The site on osmotically inducible protein OsmC, from Archaea, poses a problem of mixed chemistry. Small nonpolar patches lie among lysines, arginines and a few acids, so a binder must cover the former while finding partners for charges that water otherwise satisfies. All structures here are computed, and every change in binding is a prediction rather than a measurement.

Target sequence: MATSPSHMHPLQESTAPRSSMQGRVEWTGGHGLKCINSNEQSLDLDWEDGPSPMQVTLQMIGACSLVDVVVGLKDRTFTDAWVEMDSIRAESSPRVFKSVEMVYHVRGDIPEKLLHRIIEKSHEKYCSVSNMFTDVNMTFSSVVHRD

Starting minibinder, 73 residues: SSNEEAIRYYEEMIRIAEEAGDEDALAFARFLFDQFMRARREAGDDEFEISEEELADDYRDFMDFLRENANDQ

Target residues are always labelled as such; all others belong to the binder. Initially, binder helix 2 seats Phe31 among target Asp68, Gly72, Ile118, Lys121 and Tyr126, while acids on helix 3 meet target Lys113, Arg117, Lys121 and Lys125. Each candidate is made from, and compared with, the incumbent, the best design so far.

## Candidate 1

With p.Ala27Asp + p.Leu32Gln, both in helix 2, predicted binding is improved. Asp27 keeps alanine's contact with target Leu114 and adds a salt bridge to target Arg76, despite the like charge of target Asp75 nearby. Gln32 trades packing against target Lys121 and Tyr126 for a hydrogen bond to that lysine. Either polar pairing may help, and both mutations carry forward.

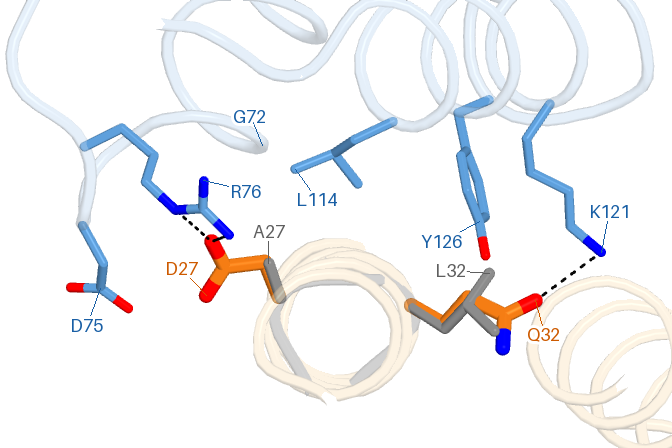
p.Ala27Asp + p.Leu32Gln near target Arg76, Leu114 and Lys121, with old side chains gray, new ones orange and target residues blue. Only one of the repeated predictions is pictured each time, with dashes for its possible hydrogen bonds; a bond that most other predictions lack is treated as absent in the text.

## Candidate 2

The mutations p.Gln35Met + p.Glu54Asp improve predicted binding. On helix 2, Met35 gives up a hydrogen bond to target Asp68 but reaches target Val71 as well as Tyr126, plausibly suiting that nonpolar patch. On helix 3, Asp54 retains the salt bridge to target Lys125 and adds a backbone hydrogen bond. The pair joins the incumbent.

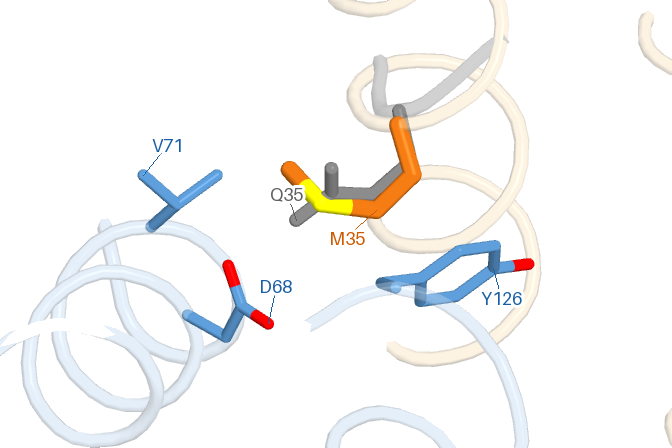
p.Gln35Met beside target Asp68, Val71 and Tyr126.

## Candidate 3

For p.Phe28Trp + p.Gln32Tyr, predicted binding is greatly reduced. In the incumbent, Phe28 lies against target Arg117 and Lys121, and Gln32 hydrogen-bonds to the latter. Larger rings may crowd this part of helix 2, but no reliable complex emerges to check that. Neither mutation is kept.

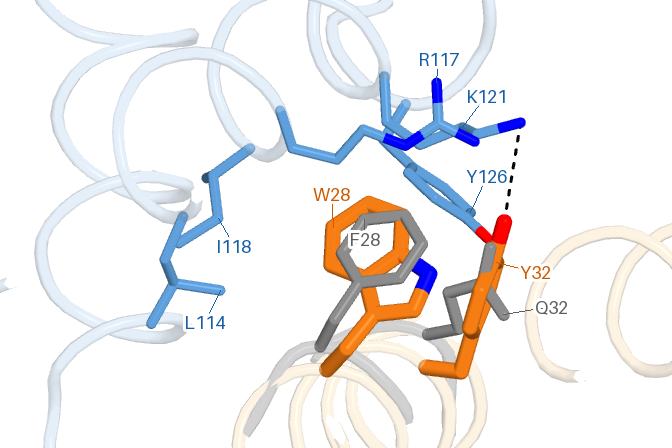
p.Phe28Trp + p.Gln32Tyr with target Arg117, Lys121 and Tyr126.

## Candidate 4

After p.Ala39Asp + p.Ala43Met + p.Glu47Asn, predicted binding is improved. In the loop, Asn47 rests on target Arg18, whose starting salt bridge with Glu47 is no longer steady in the incumbent. Position 39 still makes no lasting contact, and position 43 still grazes target Arg18 and Ser19. The contacts explain little, but all three mutations carry forward.

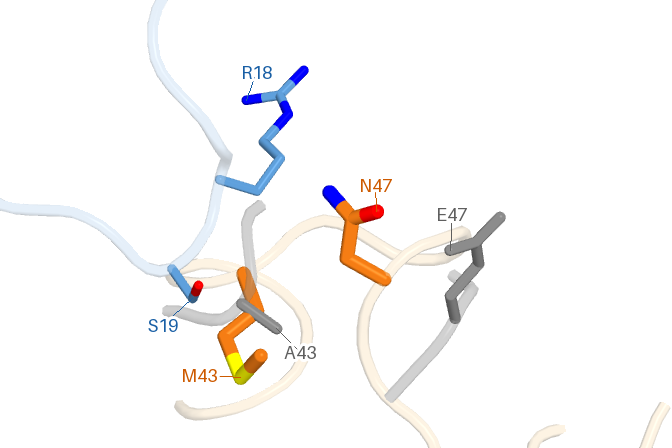
p.Ala43Met + p.Glu47Asn near target Arg18 and Ser19.

## Candidate 5

Introducing p.Gln32His + p.Asn47Glu reduces predicted binding. His32 loses the hydrogen bond to target Lys121 and only brushes the surface, while Glu47 gains a salt bridge to target Arg18. The central loss may outweigh the peripheral gain. The incumbent stands.

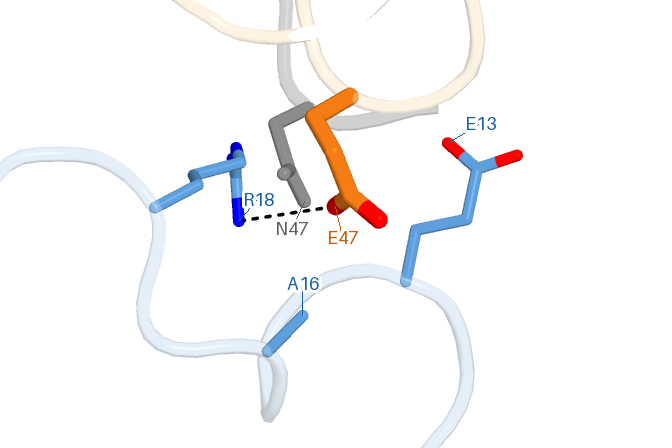
p.Asn47Glu near target Arg18, with the old binder superposed on the new pose.

## Candidate 6

With p.Asp34Ile + p.Phe65Gln, predicted binding is sharply reduced. Ile34 still touches target Val71 but cannot keep aspartate's salt bridge to target Lys74. On helix 3, polar Gln65 largely vacates the ring's place against target Leu114 and Arg117. Either loss could matter, and both mutations are dropped.

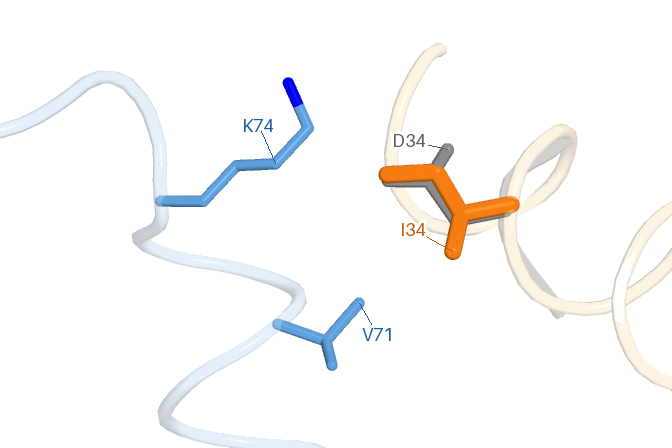
p.Asp34Ile beside target Val71 and Lys74.

## Candidate 7

The combination p.Glu11Leu + p.Gln32Leu + p.Asp54Glu greatly reduces predicted binding. Position 11, in helix 1, stays outside the interface. The two reversions leave only packing against target Lys121 and Lys125, suggesting that these lysines prefer polar partners of the right reach. The incumbent remains.

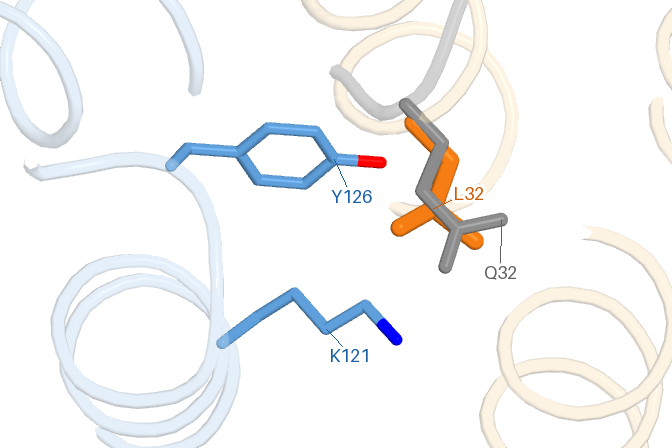
p.Gln32Leu with target Lys121 and Tyr126.

## Candidate 8

For p.Glu23Ala + p.Met35Asp + p.Asn47Glu, predicted binding is much reduced, and nothing is kept. The binder cannot be placed dependably, so the fate of Glu23's backbone hydrogen bond to target Arg76 is unknown. Asp35 may be costly, putting a carboxylate near target Asp68 where methionine covers nonpolar surface.

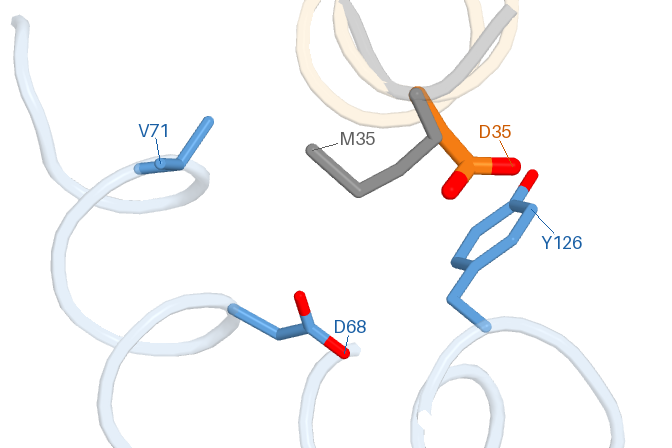
p.Met35Asp laid onto the earlier pose, near target Asp68, Val71 and Tyr126.

## Candidate 9

The pair p.Met35Ile + p.Asp72Glu leaves predicted binding strongly reduced. Glu72 preserves the salt bridge to target Lys113. Shorter, branched Ile35 keeps target Tyr126 but loses target Val71, and Gln32's hydrogen bond also disappears. Methionine's reach may therefore matter. The incumbent holds.

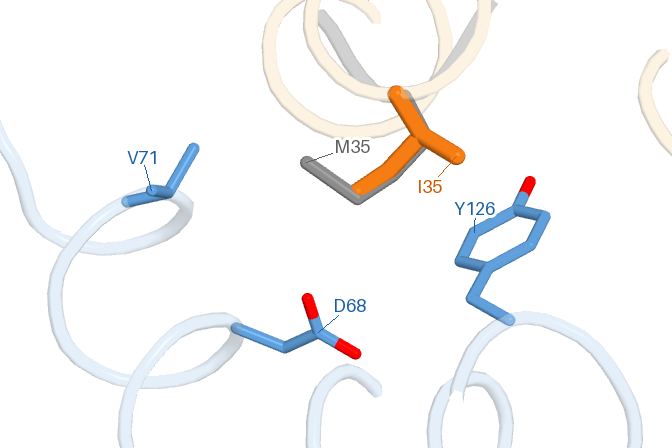
p.Met35Ile beside target Val71 and Tyr126.

## Candidate 10

With p.Asp27Ala + p.Phe65Leu, predicted binding is greatly reduced. Ala27 forfeits the salt bridge to target Arg76, Leu65 shifts from target Leu114 toward target Lys113, and Asp61 loses its pairing with target Arg117. A new bridge from Glu68 to that arginine apparently does not compensate. Neither mutation stays.

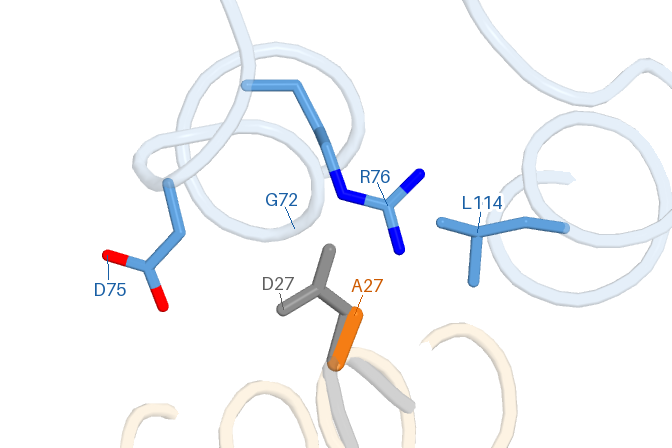
p.Asp27Ala near target Asp75, Arg76 and Leu114.

## Candidate 11

Combining p.Met35Asn + p.Met43Gln + p.Asn47Glu sharply reduces predicted binding. Short, polar Asn35 misses target Val71, and Arg38 loses its hydrogen bond to the backbone of target Tyr126. Contacts at positions 43 and 47 change little, which points tentatively to position 35. The set is discarded.

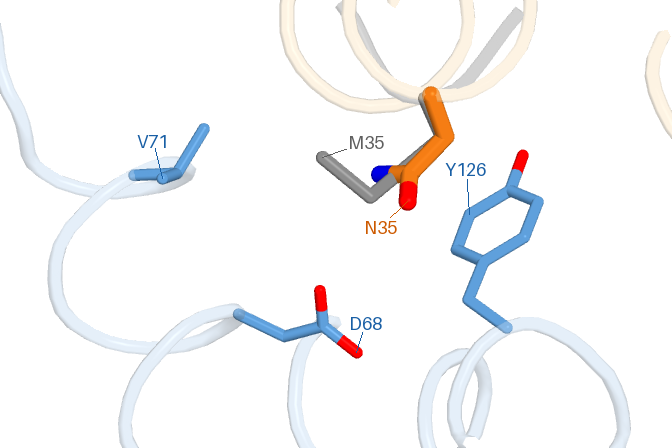
p.Met35Asn with target Asp68, Val71 and Tyr126.

## Candidate 12

After p.Met43Asp + p.Asn47Glu + p.Asp61Arg, predicted binding is greatly reduced. Arg61 pairs with target Glu124 but sacrifices salt bridges to target Arg117 and Lys121, bringing positive charge beside that lysine. This reversal seems the likeliest cost, since Asp43 remains marginal and Glu47 pairs with target Arg18. The incumbent stands.

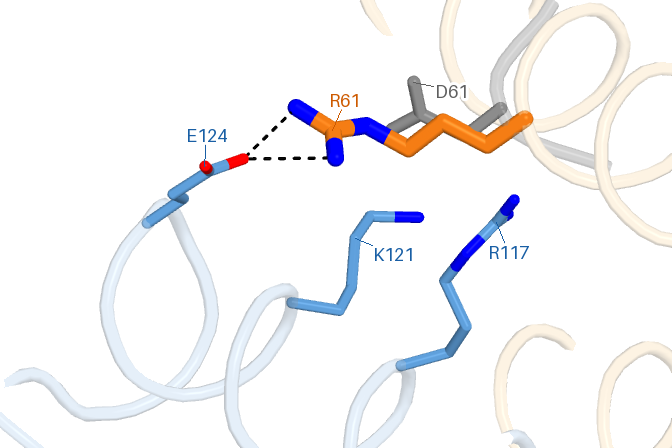
p.Asp61Arg among target Arg117, Lys121 and Glu124.

## Candidate 13

The mutations p.Arg30Pro + p.Phe31Met + p.Asp72His strongly reduce predicted binding and are dropped. No trustworthy arrangement results. Proline may distort helix 2, methionine lacks the central ring, and target Asp75 and Lys113 presumably lose their charged partners.

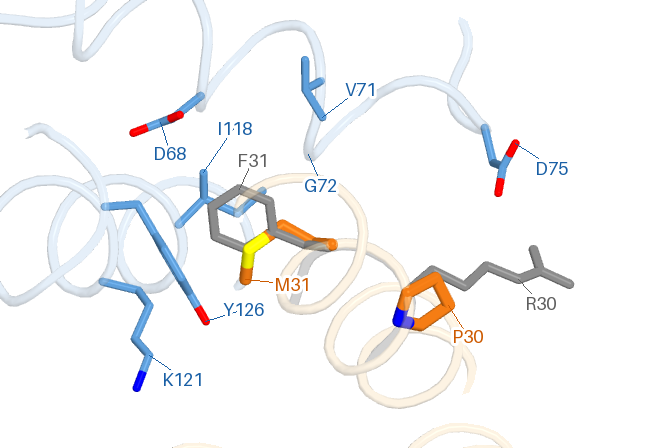
p.Arg30Pro + p.Phe31Met near target Asp75, Ile118 and Tyr126.

## Candidate 14

For p.Phe28Met + p.Gln32Leu + p.Met43Arg, predicted binding is much reduced. Target Lys121 loses both the Phe28 ring and the Gln32 hydrogen bond, while Phe31 parts from target Tyr126. Arg43 only skims target Ser19, so a loosened centre is a plausible cause. Nothing carries forward.

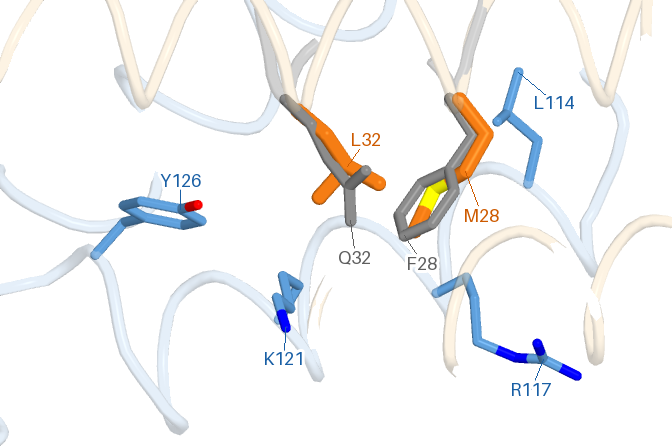
p.Phe28Met + p.Gln32Leu with target Arg117, Lys121 and Tyr126.

## Candidate 15

With p.Asp27Leu + p.Arg38Lys + p.Asn47Arg, predicted binding is sharply reduced. The modelled complex is too uncertain to read. Leucine cannot form a salt bridge with target Arg76, lysine may not span target Asp68 and Tyr126 as arginine does, and Arg47 could repel target Arg18. The incumbent remains.

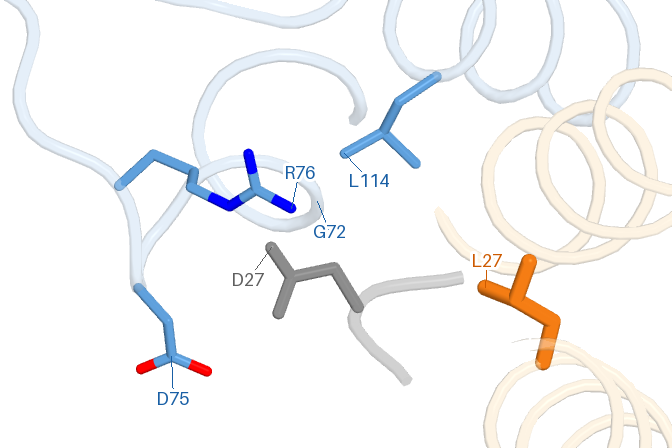
p.Asp27Leu laid onto the earlier pose, near target Arg76 and Leu114.

## Candidate 16

Introducing p.Asp27Ile + p.Asp61Trp reduces predicted binding. Ile27 leans on target Arg76 and Leu114, and Trp61 spreads across target Arg117, Glu120, Lys121 and Glu124. Both exchange salt bridges for packing, which may repay only part of the loss. Neither is retained.

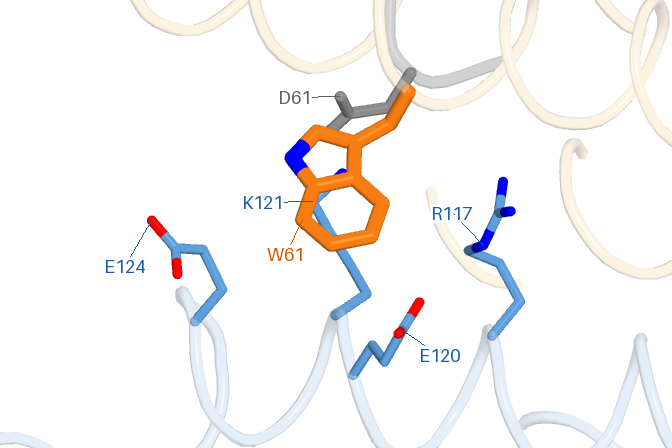
p.Asp61Trp among target Arg117, Glu120, Lys121 and Glu124.

## Candidate 17

The set p.Phe31Tyr + p.Asp34Ile + p.Phe65Trp leaves predicted binding greatly reduced, with no dependable placement. Tyrosine's hydroxyl may not fit the enclosed Phe31 site, Ile34 offers target Lys74 no charge, and Trp65 may crowd target Leu114. The incumbent holds.

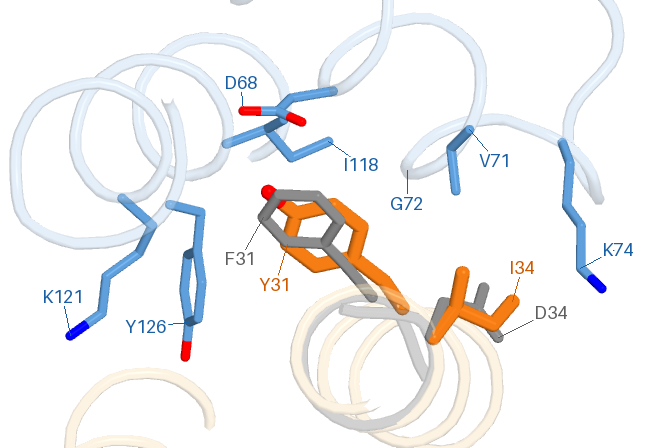
p.Phe31Tyr + p.Asp34Ile near target Val71, Lys74, Ile118 and Tyr126.

## Candidate 18

After p.Met43Gly + p.Phe65Met, predicted binding is reduced. Met65 keeps contact with target Leu114 and Arg117, though that arginine switches partners from Asp61 to Glu68. Gly43 stays at the margin and may destabilise helix 2. The contacts give no clear explanation, and both mutations are dropped.

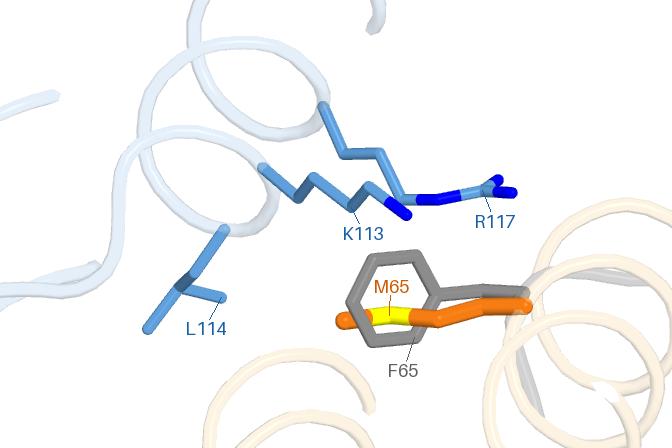
p.Phe65Met beside target Lys113, Leu114 and Arg117.

## What the target asks of a binder

Candidate 4 is the overall best, with predicted binding greatly improved over the start. It carries p.Ala27Asp + p.Leu32Gln + p.Gln35Met + p.Ala39Asp + p.Ala43Met + p.Glu47Asn + p.Glu54Asp.

Final sequence: SSNEEAIRYYEEMIRIAEEAGDEDALDFARFQFDMFMRDRREMGDDNFEISEEDLADDYRDFMDFLRENANDQ

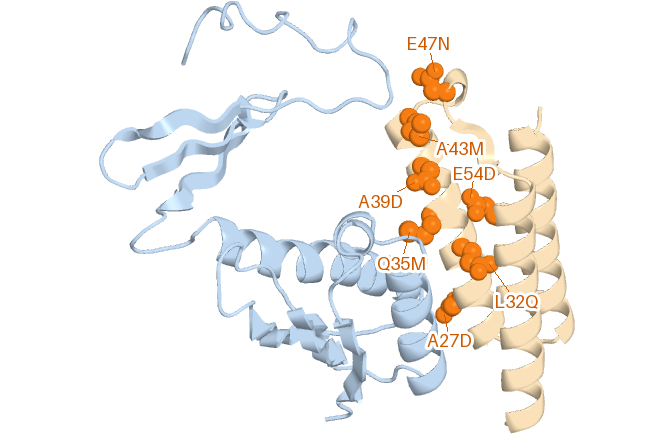
The final complex, with the target pale blue, the binder pale orange and side chains that differ from the start as orange spheres.

No mutation is tested alone, so each positional preference is an inference. The predictions favor phenylalanine at 28, 31 and 65 against the target's nonpolar patches and lysine and arginine stems, with a long, flexible methionine at 35 reaching target Val71.

Around that core, they favor matched polar partners: Gln32 for target Lys121, Asp24 and Asp27 for target Arg76, and Asp34 for target Lys74. Arg30 and Arg38 answer target Asp75 and Asp68, while aspartates at 54, 58, 61 and 72 follow the target's basic stripe. Evidence is weaker at peripheral positions 39, 43 and 47.

The predictions disfavor resizing the core rings, shortening position 35, replacing paired polar groups with hydrophobic ones, placing positive charge at 61, and putting proline within helix 2.